Biochemist: Which surface of this bacterial PemK/MazF family toxin does the antibody Fv cover?

The target: MTTEPGQVYLVDLGLAAKIRPMVVVSRKDANAPRALAVCAPMTTASRGSRYEIPVGRPGFLREQSFVNLQGLQSIQYHELKRMIGRLPDKEMQEVRRGLEWVFGLAGAKA

The starting binder: VH: QVQLVQSGAEVKKPGASVKVSCKASGYTFTDSYIHWVRQAPGQGLEWMGYINPETGRTKYNEKFKGKATMTSDTSASTAYMELSSLRSDDTAVYYCARQEGGYLNAFDYWGQGTTVTVSS VL: DIVMTQSPSTLSASVGDRVTITCKASQSVNTYLAWYQQKPGKAPKLLISDATSLASGVPSRFSGSGSGTEFTLTISSLQPDDFATYFCQQSGSEPDTFGQGTKLEIK

Modelled complex:
């Protein structure tokens, strides 16, 4: 299995955890050393922070949605249950700029 | 498990209003959307709109704007739909239906329906 | 509004038959299509979501196919419990719209 950035999966973390849409933010790598993807959850409930990247209303969701970069985590491939869609490249560029800011990388403003 | 229980049948005169309730149980009420669907006698299904109980936001089918008002009470796990200025062609069964998590583009659980009859 | 047109409007069949119901959309709805079963005096019951995904607790004799503008519900071996009215619903473009229904009757 090889994931690509922008793919949105339903993710099941087991036990009591709600199944959630999460967007893959990690690079495509056919030779990845682990069966893991780095993902961020999607939400309709924004708190108006720089962590929450607006992505419009994707066709597979009902409402205007946000990528919550504060919820970033690695997901095992077997926890990726079903791909439900993909975010457009323009929105993914905003997600990547948000990650630069979250991690304090060169070129990101504080 | 998941259950939606609606208020009982109503008989109304033209010009009145009616408020239908939809009490949810067996899941976290704010984790799912509640849609309203009507079915006139002998007719198909017609989507009226939804409420997102987490935020209180609503979306209406344009056909029902000004006719229907959708609200929810999260402390009571209950959604409501009020119909105003009733006319005889508002006679129908009104269903509430759950859309899980906003990502299942289908209605996985339905209330039993509330018959609203408008007669002069 | 996207118009959903079902065919046939009425279908007569016998127990054990394979039946097919078609739903056509006036514009593409991608895979955002559901199928419901409704019996008289009862609420609709979800059968298929996302064009092809069988809902929990629905017998495997039900299957869905299609994308874009044409979708099919198939019952591989009709059972007595399957005589009902069937509706498709698109959610790809608001407002959501339903097909007019297909009544499946015993022959």
């Amino acid at each position: 299995m090889t994931t690509e950035p922008g793919q949105v999966y339903l993710v099941d973390l087991g036990l009591a955890a709600k199944i959630r849409p999460m967007v893959v933010v990690s690079r495509k790598d056919a030779n990845a050393p682990r069966a893991l993807a780095v993902c961020a959850p999607m939400t309709t409930a924004s708190r108006g922070s720089r962590y929450e990247i607006p992505v419009g209303r994707p066709g597979f969701l009902r409402e205007q949605s946000f990528v919550n970069l504060q919820g970033l985590q690695s997901i095992q491939y077997h926890e990726l249950k079903r791909m439900i869609g993909r975010l457009p490249d323009k929105e993914m560029q905003e997600v990547r700029r948000g990650l630069e800011w979250v991690f304090g990388l060169a070129g990101a403003k504080a | 498990q998941v259950q939606l229980v609606q208020s009982g049948a109503e008989v109304k005169k033209p010009g009145a209003s009616v408020k239908v309730s939809c009490k949810a149980s067996g899941y976290t009420f704010t984790d799912s959307y509640i849609h309203w669907v009507r079915q006139a006698p002998g007719q198909g299904l017609e989507w009226m709109g939804y409420i997102n109980p987490e935020t209180g936001r609503t979306k209406y089918n344009e056909k029902f704007k000004g006719k229907a008002t959708m609200t929810s009470d999260t402390s009571a796990s209950t959604a409501y739909m009020e119909l105003s200025s009733l006319r005889s062609d508002d006679t129908a069964v009104y269903y509430c239906a759950r859309q899980e998590g906003g990502y299942l583009n289908a209605f996985d659980y339905w209330g039993q329906g509330t018959t609203v009859t408008v007669s002069s | 509004d996207i118009v959903m047109t079902q065919s046939p409007s009425t279908l007569s069949a016998s127990v054990g038959d394979r039946v097919t119901i078609t739903c056509k959309a006036s514009q593409s709805v991608n895979t955002y299509l559901a199928w419901y079963q409704q019996k008289p005096g009862k609420a609709p019951k979800l059968l298929i979501s996302d064009a092809t995904s069988l809902a929990s607790g629905v017998p495997s004799r039900f299957s869905g196919s299609g994308s874009g503008t044409e979708f099919t519900l198939t019952i591989s071996s009709l059972q007595p419990d399957d005589f009902a009215t069937y509706f498709c619903q698109q959610s790809g473009s608001e407002p959501d719209t339903f097909g007019q229904g297909t009544k499946l009757e015993i022959k």

Structural biologist: A patch of loops and strands mixing charged and hydrophobic side chains. All structures and binding effects here are computed, not measured. Numbering is sequential along each chain; binder residues carry VH or VL, and the rest are the target's.

Biochemist: VH Arg57 forms a salt bridge with Glu63 and a hydrogen bond to the Thr44 backbone. Does the R57K mutant bind more tightly or more loosely?

Structural biologist: Neither; it is predicted to bind about as well as the start, which remains our reference, the best design so far. Lysine hardly reaches Glu63, so arginine's two contacts seem dispensable.

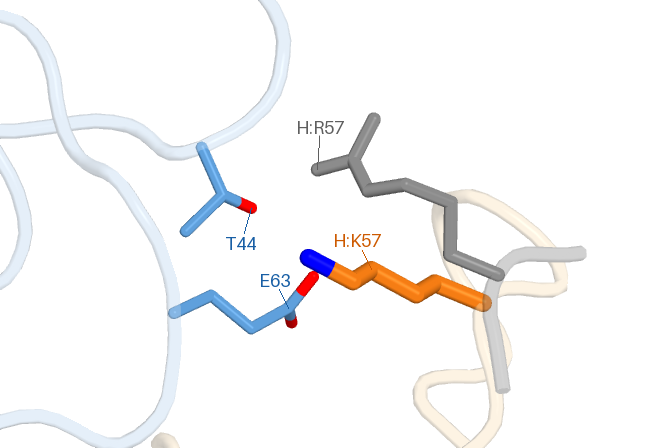
VH R57K, with the old side chain gray, the new one orange, and target Thr44 and Glu63 blue. Each close-up shows one of several predicted models, with close polar atoms joined by dashes; the text follows the consensus of the predictions, so the two can differ.

Biochemist: VH His35 rests against Arg62. Is binding gained or reduced with H35W?

Structural biologist: Reduced, in the prediction. Tryptophan still meets Arg62, but VH Gln99 loses its hydrogen bond to that arginine. The larger ring probably crowds the site.

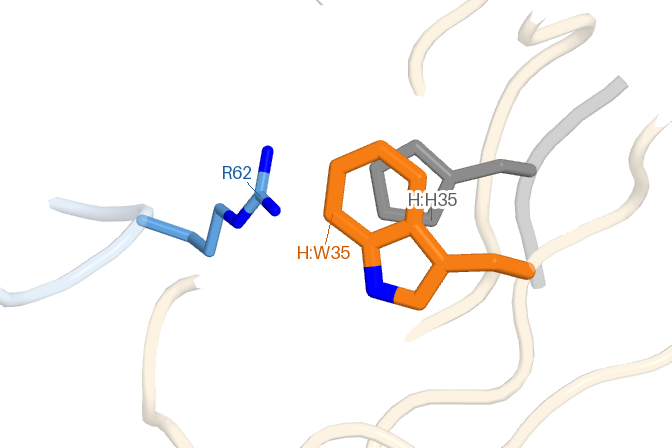
VH H35W beside target Arg62.

Biochemist: VH Tyr50 lies against Glu63, and VL Glu94 grazes Arg62. Does VH Y50R with VL E94S reduce affinity?

Structural biologist: Yes, predicted affinity falls sharply. No reliable pose emerges, so contacts cannot explain it. Making the binder more positive near Arg62 may hurt, but neither mutation is isolated.

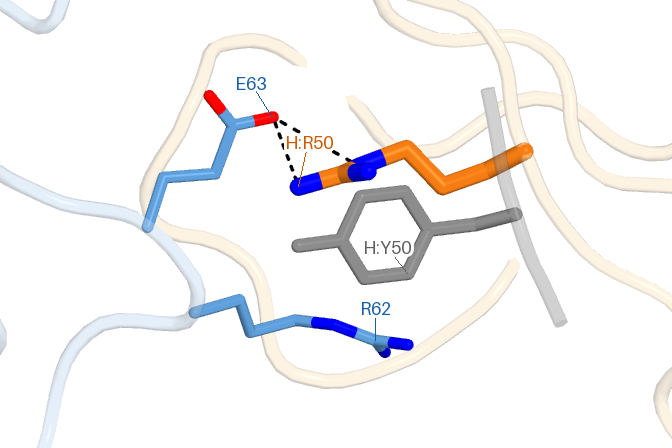
VH Y50R with target Arg62 and Glu63.

Biochemist: VL Asn30 makes no lasting target contact. Does the N30D mutant bind more tightly or more loosely?

Structural biologist: More tightly, as modelled, so it becomes the reference. Aspartate makes no lasting contact either, though VH Asp31 switches from Lys18 to Arg20. Extra negative charge may suit this largely basic patch, but the contacts give no direct explanation.

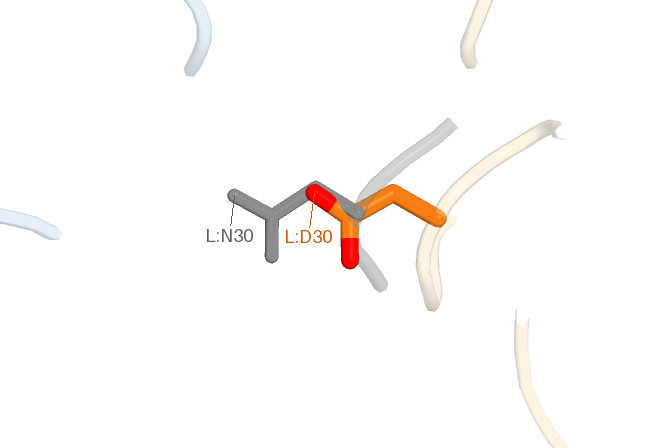
VL N30D, with no target residue close enough to draw.

Biochemist: VL Ser91 only brushes Arg62. Is binding gained or reduced with S91Y?

Structural biologist: Predicted binding is gained, and the mutation is kept. Tyrosine also just brushes Arg62, while VH His35 settles against that arginine and VH Asp31 returns to Lys18. The benefit may be indirect, through positioning neighbouring side chains.

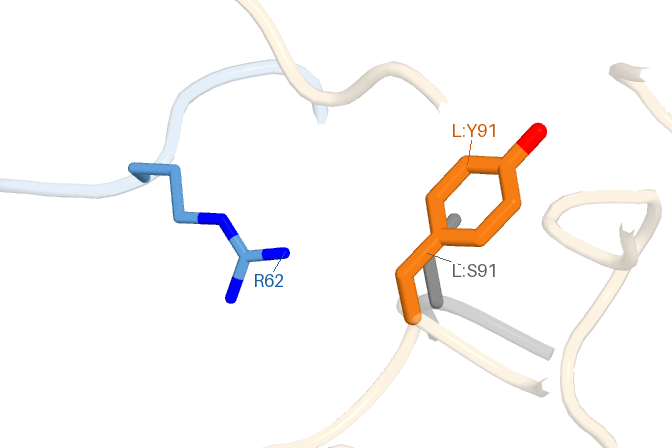
VL S91Y near target Arg62.

Biochemist: VH Glu100 scarcely reaches Ile19, and VH Gly102 grazes Leu61. Does E100Y with G102F reduce affinity?

Structural biologist: No, computed affinity increases, and both join the reference. VH Tyr100 lies against Ile19 and hydrogen-bonds to the Ala17 and Ile19 backbones, while VH Phe102 meets Thr44. Together they appear to fill underused space, though this mutant cannot divide the credit.

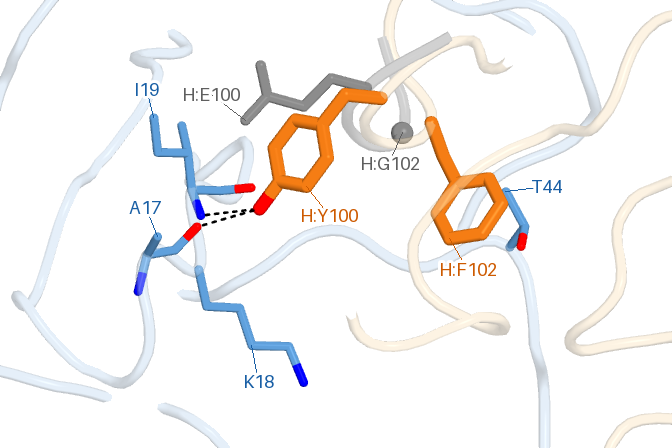
VH E100Y and G102F with target Ala17, Lys18, Ile19 and Thr44.

Biochemist: VH Asp31 forms a salt bridge with Lys18. Is binding tighter or looser with D31R?

Structural biologist: Neither; it is predicted to match the reference, so aspartate stays. Arginine leans on Lys18, bringing positive charge close to both Lys18 and Arg20. Packing may offset the repulsion, or water may screen these charges.

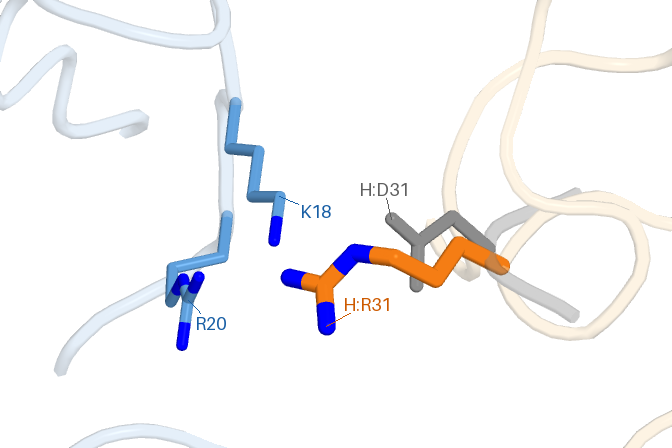
VH D31R near target Lys18 and Arg20.

Biochemist: VH Tyr103 covers Leu10 and Pro21. Is binding gained or reduced with Y103F?

Structural biologist: Neither; predicted binding is essentially unchanged, and tyrosine stays. Phenylalanine keeps the Leu10 contact, though not Pro21, suggesting the hydroxyl adds little on this hydrophobic surface.

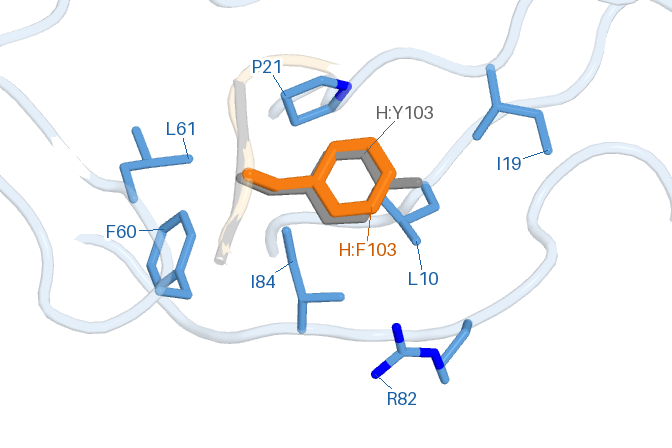
VH Y103F among target residues including Leu10, Pro21 and Phe60.

Biochemist: VH Phe102 touches Thr44, while VH Asn105 now has no stable target contact. Does F102P with N105G reduce affinity?

Structural biologist: Yes, modelled affinity drops steeply. The proline sits against Pro21, and the glycine hardly reaches Arg62. Proline restricts a backbone and glycine loosens it, so together they may distort CDR-H3, the third VH binding loop.

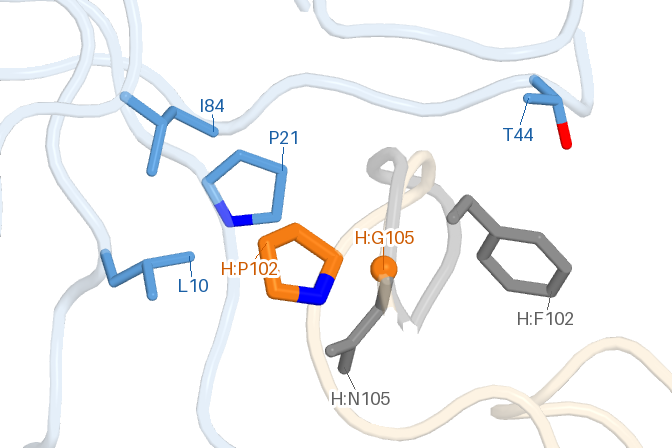
VH F102P and N105G with target Leu10, Pro21, Thr44 and Ile84.

Biochemist: VH Thr55 rests on Ala45. Does the T55H mutant bind more tightly or more loosely?

Structural biologist: About as well, by prediction, so the reference stands. Histidine touches Thr44 and Ala45 and hydrogen-bonds to Glu63, but VH Arg57 loses its salt bridge there. One partner for Glu63 seems simply to replace another.

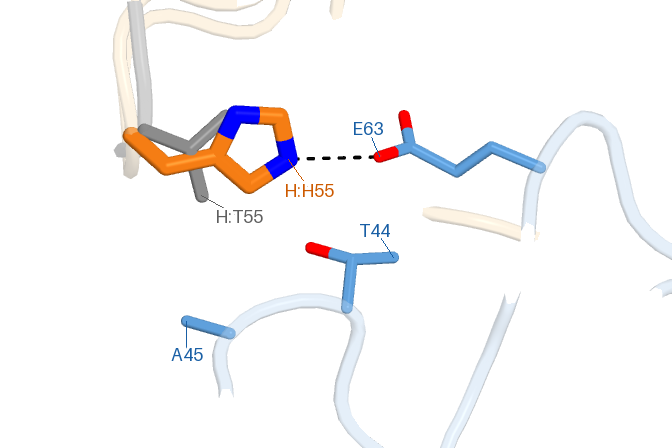
VH T55H beside target Thr44, Ala45 and Glu63.

Biochemist: VH Leu104 lies across Phe60, Leu61 and Arg62, with a backbone-to-backbone hydrogen bond to Phe60. VL Asp96 salt-bridges Arg62. Is binding gained or reduced with VH L104Y plus VL D96Y?

Structural biologist: Greatly reduced, in the prediction. VH Tyr104 touches Phe60 and Arg62 and hydrogen-bonds to the target's Arg57, but lacks the backbone bond and the Leu61 contact. VL Tyr96 packs against Arg62 and hydrogen-bonds to it without balancing its charge. Either mutation could be responsible.

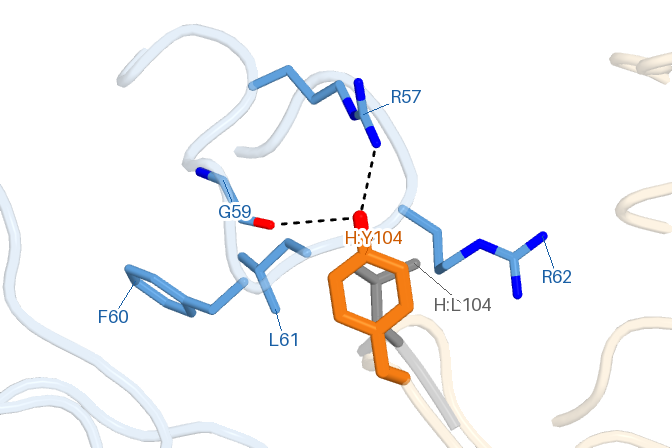
VH L104Y with target Arg57, Gly59, Phe60, Leu61 and Arg62.

Biochemist: With VH Phe102 on Thr44 and VH Leu104 along Phe60 to Arg62, does F102W plus L104I reduce affinity?

Structural biologist: Yes, computed affinity decreases greatly. Tryptophan spreads over Pro21, Met42, Thr43, Thr44 and Leu61 and makes a backbone hydrogen bond with Arg62, while isoleucine moves to Leu10. The loop appears to rearrange, and its new contacts may not repay the loss of leucine's.

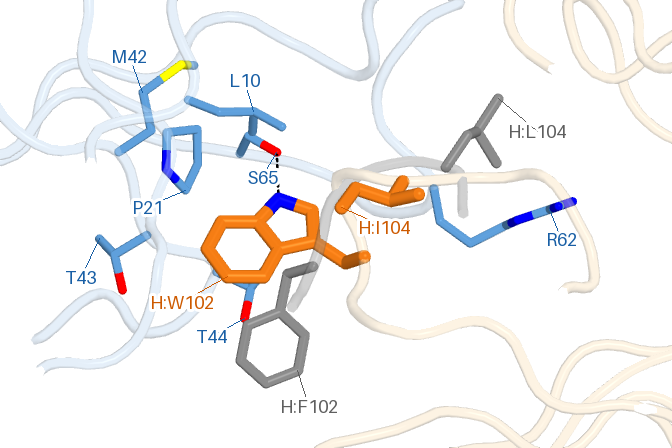
VH F102W and L104I among target residues including Leu10, Pro21, Thr44 and Arg62.

Biochemist: Back to VH Asp31 and its bridge to Lys18: is binding tighter or looser with D31I?

Structural biologist: Neither, as modelled, and the reference holds. Isoleucine lies against Lys18. With acidic, basic and hydrophobic residues faring alike, this salt bridge probably contributes little.

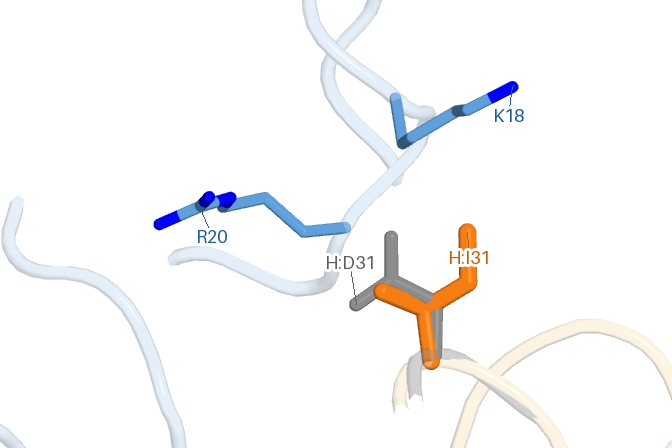
VH D31I near target Lys18 and Arg20.

Biochemist: VL Tyr32 skims Gly59 and Phe60, and VL Asp96 pairs with Arg62. Is binding gained or reduced with Y32L plus D96Y?

Structural biologist: Predicted binding is much reduced. Leucine finds no lasting contact. VL Tyr96 again touches and hydrogen-bonds to Arg62, which now also loses its salt bridge with VL Glu94. Both mutants containing D96Y fare badly, pointing to the lost charge, although each carries a second mutation.

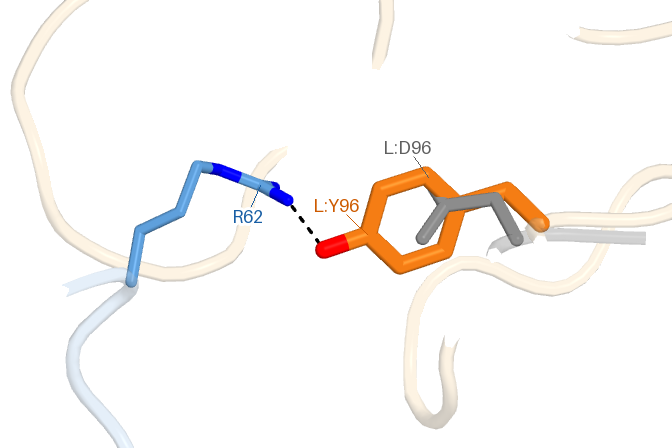
VL D96Y beside target Arg62.

Biochemist: VH Phe102 leans on Thr44. Does F102D alone reduce affinity?

Structural biologist: No, predicted affinity seems steady, and phenylalanine stays. Aspartate forms salt bridges with Lys18 and Arg20, perhaps compensating for the lost packing. An aromatic ring appears optional here.

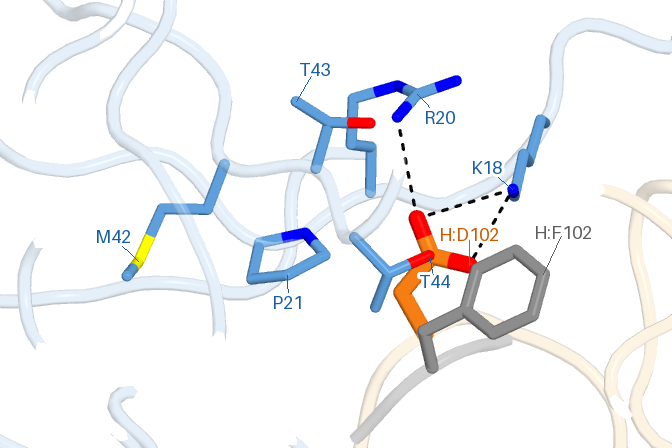
VH F102D among target residues including Lys18, Arg20 and Thr44.

Biochemist: Which design comes out best overall?

Structural biologist: The one carrying VL N30D and S91Y with VH E100Y and G102F, predicted to bind far better than the start.

Its sequence: VH: QVQLVQSGAEVKKPGASVKVSCKASGYTFTDSYIHWVRQAPGQGLEWMGYINPETGRTKYNEKFKGKATMTSDTSASTAYMELSSLRSDDTAVYYCARQYGFYLNAFDYWGQGTTVTVSS VL: DIVMTQSPSTLSASVGDRVTITCKASQSVDTYLAWYQQKPGKAPKLLISDATSLASGVPSRFSGSGSGTEFTLTISSLQPDDFATYFCQQYGSEPDTFGQGTKLEIK

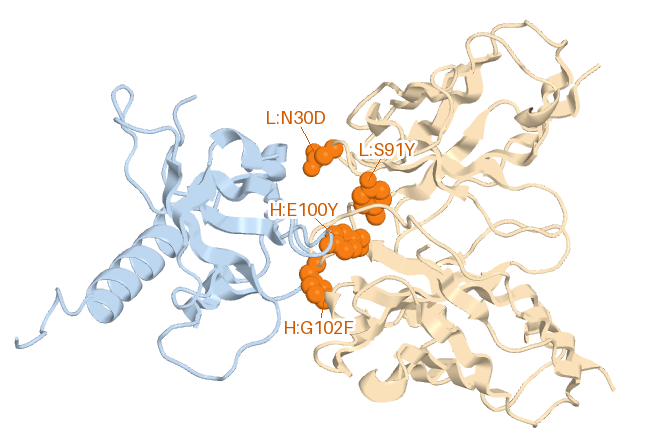
The final complex, with the target pale blue, the binder pale orange, and side chains differing from the start as orange spheres.

Biochemist: What does this target want from a binder?

Structural biologist: The predictions favor surrounding Arg62 with acidic side chains at VL 94 and 96, supported by VH Tyr33, His35, Tyr50 and Gln99. In CDR-H3, they favor Leu104 along Phe60 to Arg62, an aromatic ring at VH 103 over Leu10, and VH Tyr100 against Ile19, accompanied by phenylalanine or aspartate at VH 102. VL Asp30 and Tyr91 seem to help indirectly, while VH 31, 55 and 57 tolerate the substitutions tried.

They disfavor tryptophan at VH 35. On the less certain evidence of paired mutations, they also argue against removing negative charge around Arg62, replacing VH Leu104, or reshaping CDR-H3 with proline and glycine.